# Designing a nanobody against the bS18 alanine N-acetyltransferase

Target, the [ribosomal protein bS18]-alanine N-acetyltransferase from Alphaproteobacteria (possibly one domain of it): MISVIKKDAFGGLADLHARCFPRGWSSTELAQLAAEPGVIALSAGTPRAAGFILVRVALDEAEVLTLATDPDRRRAGIGRSLLAEALTEARHAGAKTAFLEVSDQNAAAISLYQSAGFVQGGRRRAYYPDGSDALVMEKTLGE

Starting nanobody (VHH): EVQLVESGGGLVQAGGSLRLSCVASGITIDNHYMAWYRQPPGNERDWVATILRLGTYYADSVKGRFTVSRDNAKNTLYLQMNSLEPEDTATYYCWDNRHQIWGQGTLVTVSS

A model of the two together, with the target as the first chain:
């Protein structure tokens, strides 16, 4: 079940984020982002989240800030479902275009975003601390 | 013309309740990302509560006491405020993220 992230969940989500990314975000950072105007914060699974997504909508653009899924509980396309629901919310928040940056070494995430209709629009060389490039991907959202 | 108009503010004793309304015109607010903010006298505007299609969430200072809701038929966003405290004194503003618009605000004064 996908729902809005509850305040007391951010500690567990920070742990999940740290398992997915070399530089995990703290529970304080996640909570601060989730409180910003235009930020959509959704999680999947209860009582322990199997994944979460943060998207920021400013004017007519949505940026996927992070999408993390529990590597031990990857079933039935949790990442795809989170992305789909967040983009639906982003349209209702005014977004006409969504974009994101993803490591060119993260084949699973690239495949997920491509299947969701994102296309590569650019590349930032040596963007990440490990020297990998960031692919800049975008998707036009519907009416 | 797109407008948000807040109402329902006033003077209330500590421990009391108020319900604020934010009526939208020129748009329908179904499923919109909307929020309530408040500006205490002499302070910056603070986030209070957000409503999305999938749910609601609240600032720590108001959780358990305030409830945001939406009536699509009346094109109106509500903020039910219970167990009011003097620290809740502020001008309350409605925000629609899609149209990037604020209402004019409605003043709530909580006396001890």
């Amino acid at each position: 079940m996908i729902s809005v992230i509850k305040k007391d969940a951010f500690g567990g989500l920070a742990d999940l984020h740290a398992r997915c990314f070399p530089r995990g975000w703290s529970s304080t950072e996640l909570a601060q982002l989730a409180a910003e105007p235009g930020v959509i914060a959704l999680s999947a699974g209860t009582p322990r989240a199997a994944g979460f997504i943060l998207v920021r909508v400013a004017l007519d653009e949505a940026e996927v800030l992070t999408l993390a899924t529990d590597p031990d509980r990857r079933r039935a396309g949790i990442g795809r479902s989170l992305l789909a629901e967040a983009l639906t919310e982003a349209r209702h928040a005014g977004a006409k275009t969504a974009f994101l940056e993803v490591s060119d070494q993260n084949a699973a995430a690239i495949s997920l975003y491509q299947s969701a209709g994102f296309v590569q629009g650019g590349r930032r060389r040596a963007y990440y601390p490990d020297g990998s490039d960031a692919l800049v991907m975008e998707k036009t959202l519907g009416e | 013309e797109v407008q948000l108009v807040e109402s329902g503010g006033g003077l209330v004793q500590a421990g009391g309740s108020l319900r604020l309304s934010c009526v939208a015109s020129g748009i329908t607010i179904d499923n919109h990302y909307m929020a309530w903010y408040r500006q205490p006298p002499g302070n910056e505007r603070d986030w209070v509560a957000t409503i999305l299609r999938l749910g609601t969430y609240y600032a720590d200072s108001v959780k358990g006491r305030f409830t945001v809701s939406r009536d699509n038929a009346k094109n109106t966003l509500y903020l039910q405020m219970n167990s009011l405290e003097p620290e809740d004194t502020a001008t309350y503003y409605c925000w629609d993220n899609r149209h990037q618009i604020w209402g004019q605000g409605t003043l709530v004064t909580v006396s001890s």

The target site includes a helix carrying E85, E89, H92 and A93, strand residues V4, I40 and L42, the stretch from A34 to V39, and K7 and L59 at the edges. Numbering runs sequentially along each chain rather than following an antibody scheme.

Every structure and outcome here is a computed prediction, with no experiment behind it. Each variant mutates the binder and is compared with the parent, the best design so far.

## CDR2 and the target's E89 helix

What happens with N31->A in CDR1 and L54->P in CDR2?

Result: The variant ranks much worse and has no reliable pose. In the parent, N31 rests against target H92, while L54 touches target L42 and hydrogen-bonds to E89 through its backbone. Proline lacks a backbone NH, so it may break that bond, though N31->A could also contribute.

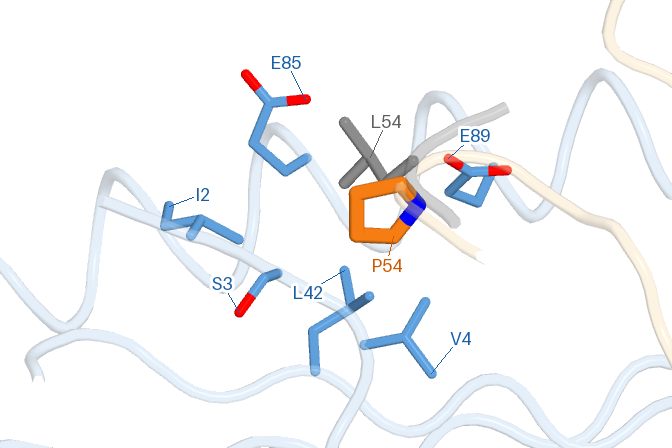
L54->P overlaid on the parent's pose near target V4, L42 and E89, with the old side chain gray, the new one orange and target residues blue. These views use one predicted model apiece and draw its polar contacts as dashes; the text counts only contacts that most of the models share.

How do R53->E and Y57->R, both in CDR2, fare?

Result: The calculation strongly disfavors them and finds no convincing placement. The parent's R53 forms salt bridges with target E85 and E89, which would probably repel a glutamate. The variant also gives up Y57, which lies against target V4.

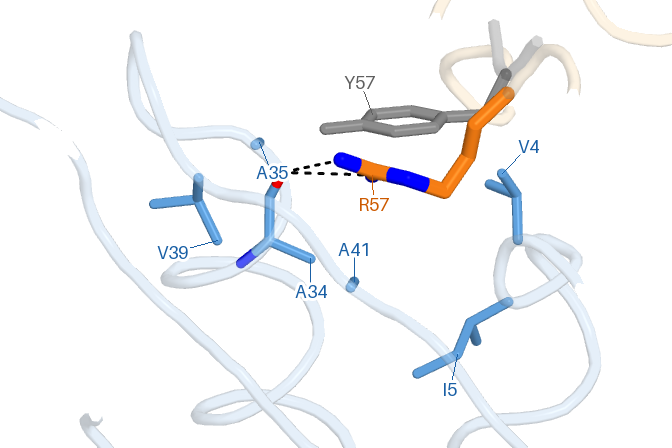
Y57->R near target V4, A34 and V39.

What about L54->F with N97->L in CDR3?

Result: This pair ranks far worse, with an uncertain pose. Phenylalanine may be too bulky beside target L42, and leucine cannot make the side-chain hydrogen bond that N97 offers the backbone of target A93.

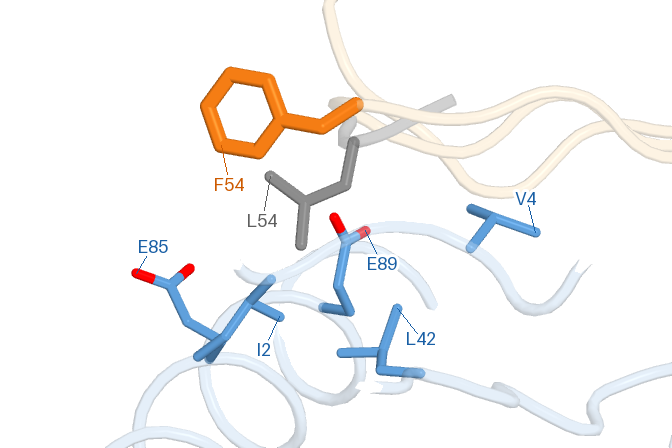
L54->F overlaid on the parent's pose near target L42 and E89.

How does the interface respond to R53->K and R98->N in CDR3?

Result: The variant is heavily disfavored, and no dependable pose emerges. Lysine keeps the charge but lacks arginine's forked tip, which may help engage both target glutamates. R98's contacts with target R91, A93 and G94 are also at stake, so the cause is unresolved.

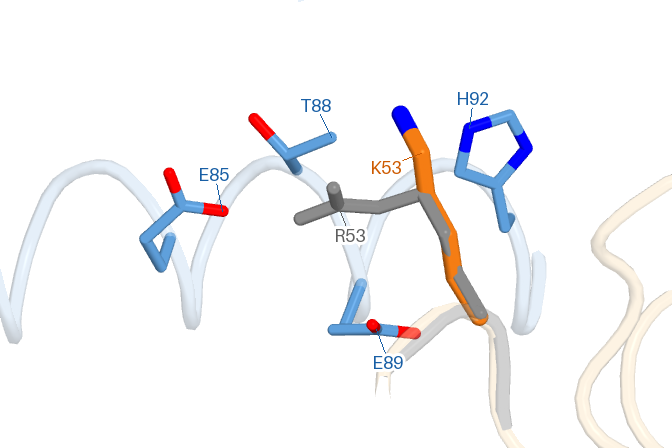
R53->K overlaid on the parent's pose near target E85 and E89.

What follows from N31->G and L52->F in CDR2?

Result: The ranking is much worse, without a trustworthy pose. The parent's L52 fits against target V4 and E89, where a ring may be crowded. Glycine also leaves no side chain to meet target H92.

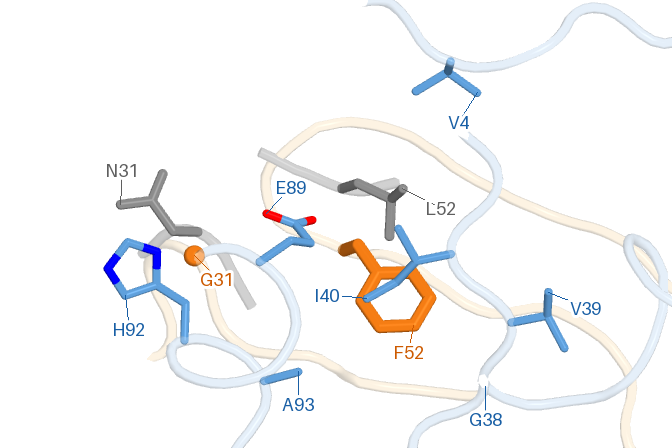
L52->F and N31->G near target V4, E89 and H92.

How do L52->I and Q100->R in CDR3 compare?

Result: The variant ranks better and becomes the parent. I52 keeps leucine's contacts with target V4 and E89. R100 still lies against target L59 and adds a hydrogen bond to its backbone. Binder Y33 and R98 also pick up contacts with target H92 while shedding others. Either mutation could account for the gain.

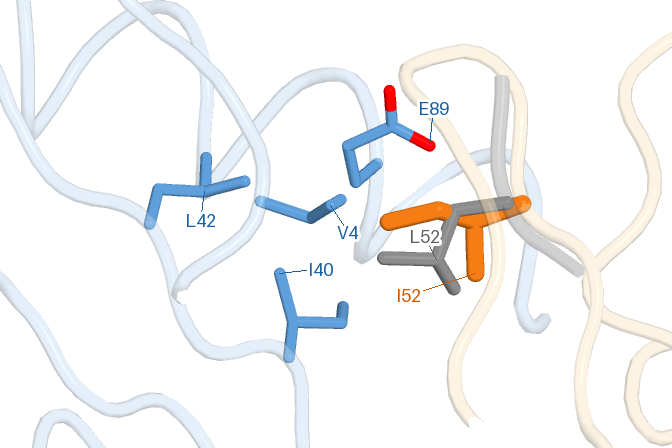
L52->I near target V4, I40 and E89.

## The surface around target P37 and A93

What do Y33->L in CDR1 and Y57->K do?

Result: The calculation favors them, and both are carried forward. L33 loses tyrosine's contacts with target G38, V39 and I40 but stays against A93. Position 57 leaves target V4 and A41, and the lysine hydrogen-bonds to the backbone of A34, E36 and V39. Carbonyls at a helix end suit a positive amine, a plausible source of the gain. Both K57 and binder W47 now touch target P37.

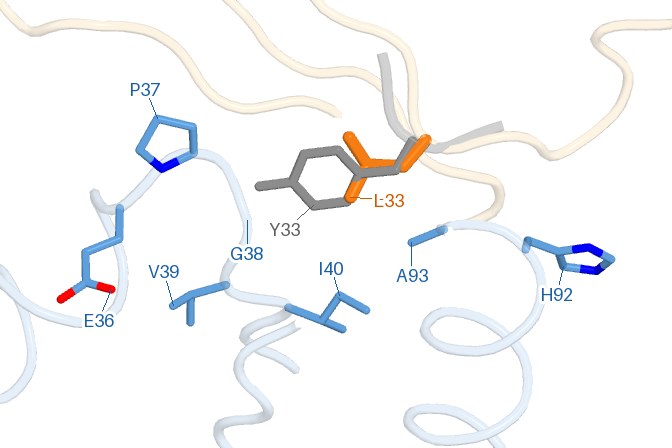
Y33->L near target G38, I40 and A93.

What if L33->Y is paired with R98->A?

Result: The variant ranks about the same, so the parent stays. Y33 regains target G38 and I40, while binder W47 and K57 lose P37. Alanine removes a positive charge near target R91 and makes a backbone hydrogen bond with A93. Gains and losses may cancel.

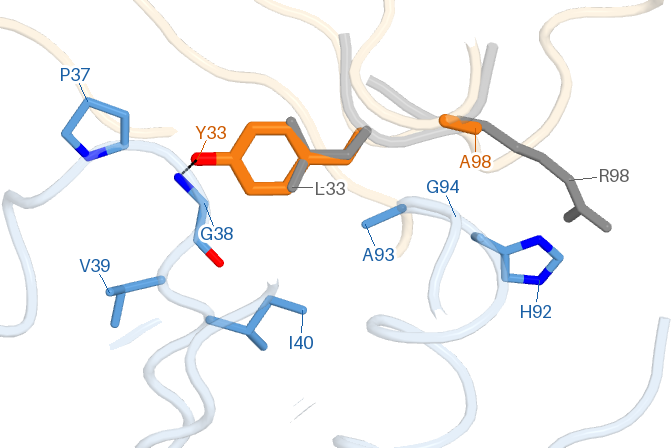
L33->Y and R98->A near target G38, I40 and A93.

And R98->A with H99->G, also in CDR3?

Result: This combination ranks better and is the new parent. A98 again bonds to the backbone of target A93, presumably easing repulsion from R91 as well. Binder Y37 gains contact with target P37, though L33 loses its backbone bond to H92. Neither H99 nor G99 touches the target consistently, so any benefit from glycine is likely indirect, perhaps through loop shape.

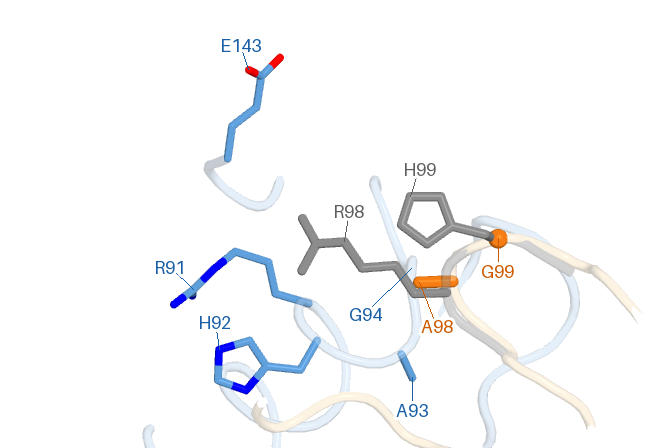
R98->A and H99->G near target R91, A93 and G94.

What comes of L33->S and T50->S in CDR2?

Result: They are strongly disfavored. S33 still meets target A93 and position 50 still only grazes P37, but the pose shifts. Binder N97 and A98 lose their hydrogen bonds to A93, and Y37 leaves P37. The smaller side chains may support the interface less well.

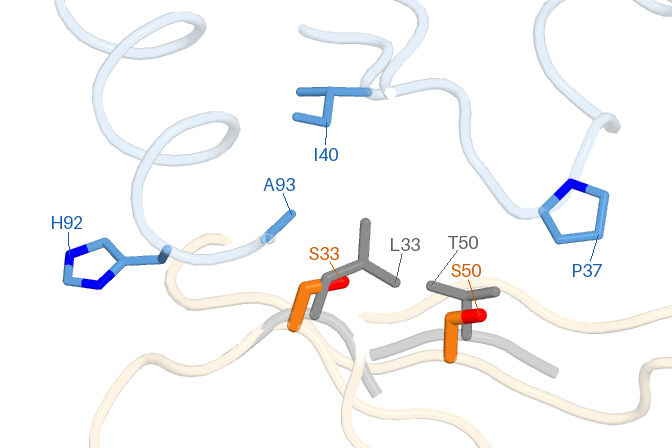
L33->S and T50->S near target P37 and A93.

## Binder positions 31 and 52

How does the design take N31->Y and I52->M?

Result: It ranks far worse. Y31 keeps the contact with target H92, but M52 trades V4 and E89 for I40. Despite some new contacts elsewhere, binder R53 no longer lies against E89, L54 leaves L42, and Y37 leaves P37. Methionine may seat CDR2 less well.

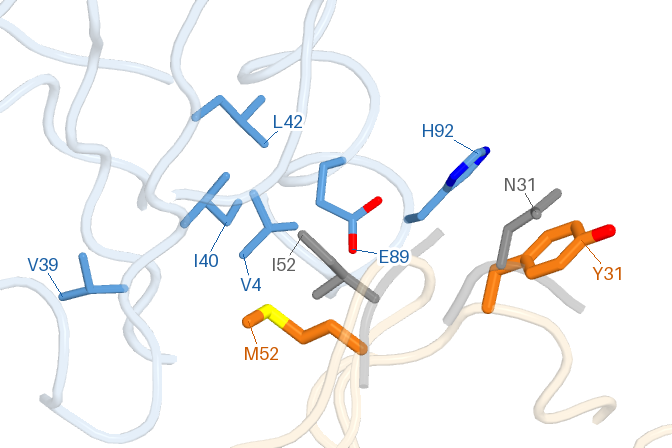
I52->M and N31->Y near target V4, I40 and H92.

What about N31->S and I52->Y?

Result: The calculation disfavors these by a wide margin. S31 still touches target H92, while Y52 keeps E89 but loses V4. Binder R53 shifts its packing from E89 to H92, and Y37 loses P37. The ring may displace CDR2, though serine's role is not isolated.

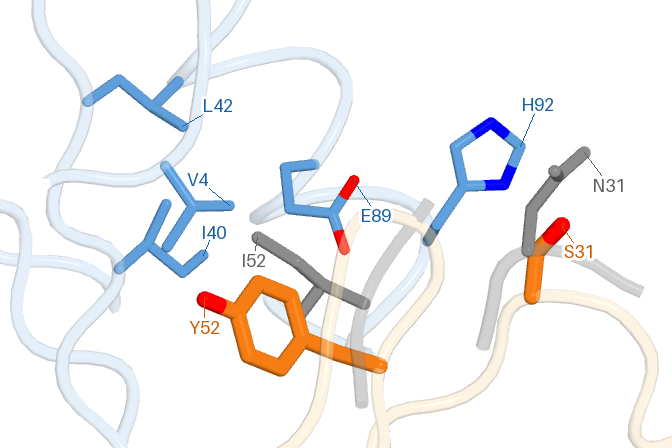
I52->Y and N31->S near target V4, E89 and H92.

## The CDR2 turn and its flanks

What is the effect of L54->W and G55->L?

Result: The variant ranks much worse and cannot be placed with confidence. Tryptophan may overfill leucine's space beside target L42. G55 only brushes target V4, but glycine may permit a turn that leucine resists.

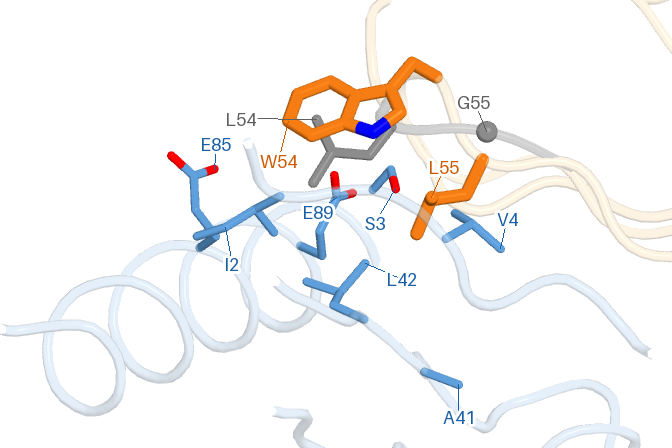
L54->W and G55->L overlaid on the parent's pose near target V4, L42 and E89.

Where do R53->Y and A98->G lead?

Result: They are sharply disfavored, leaving no credible pose. Tyrosine cannot form salt bridges with target E85 and E89, and glycine removes the methyl group that rests on target A93.

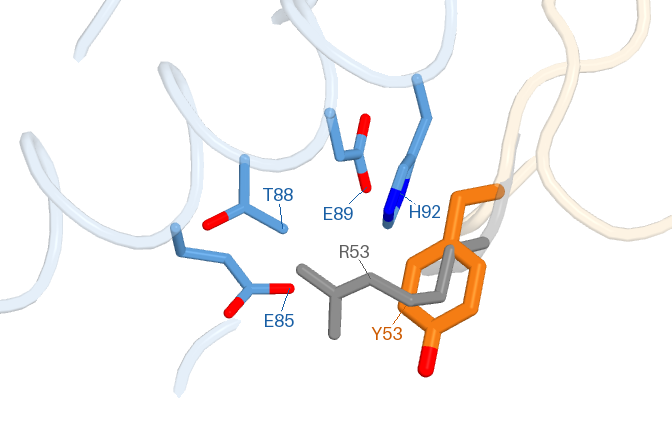
R53->Y near target E85 and E89.

How does R53->E fare alongside Y58->K in CDR2?

Result: The pair ranks far worse, with no settled pose. Glutamate again faces the acidic target helix. Y58's backbone hydrogen-bonds to target K7, so a lysine here might add a second repulsion.

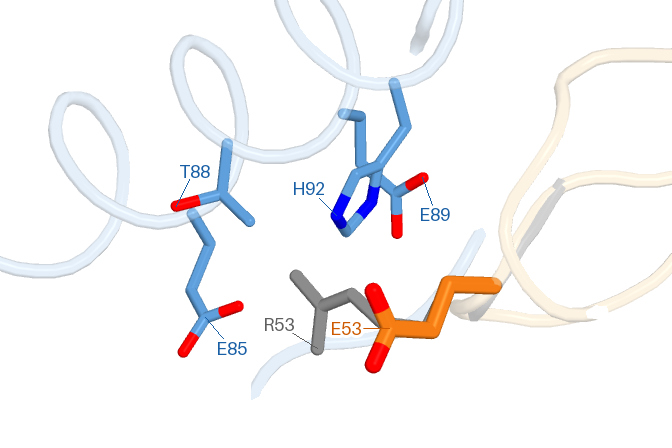
R53->E overlaid on the parent's pose near target E85 and E89.

What happens with N31->Q and I52->R?

Result: The variant is strongly disfavored, and its pose is unreliable. Arginine might pair with target E89, but it puts a long, charged chain where isoleucine meets nonpolar V4. Glutamine's effect at target H92 cannot be separated out.

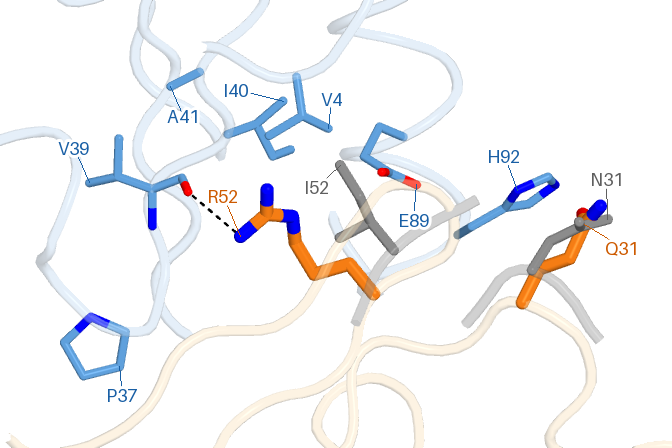
I52->R and N31->Q near target V4, E89 and H92.

## The whole interface

The best design carries Y33->L, L52->I, Y57->K, R98->A, H99->G and Q100->R. It ranks far better than the start, with a confidently predicted interface.

Final sequence: EVQLVESGGGLVQAGGSLRLSCVASGITIDNHLMAWYRQPPGNERDWVATIIRLGTKYADSVKGRFTVSRDNAKNTLYLQMNSLEPEDTATYYCWDNAGRIWGQGTLVTVSS

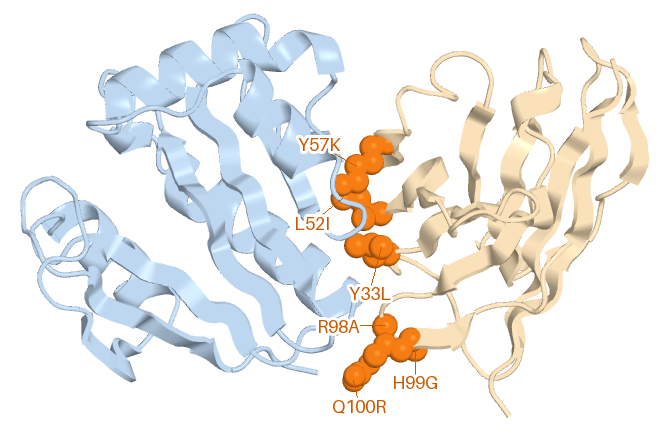
The final complex, with the target pale blue, the binder pale orange and side chains that differ from the start as orange spheres.

Because mutations came in pairs, the preferences at single positions are inferences. The predictions favor a CDR2 with a compact, branched hydrophobe at 52 against target V4, arginine at 53 for E85 and E89, and leucine at 54 beside L42. They also favor lysine at 57, bonding to the target backbone at A34, E36 and V39.

Around target A93, the favored binder has L33, the hydrogen-bonding N97 and a small, uncharged A98 followed by G99. At the edges, binder N31 meets target H92, framework residues Y37 and W47 cover P37, D60 pairs with K7, and R100 rests on L59.

The predictions argue against rings or long chains at 52, replacing R53 (even with lysine), proline or aromatics at 54, and shrinking both 33 and 50 to serine.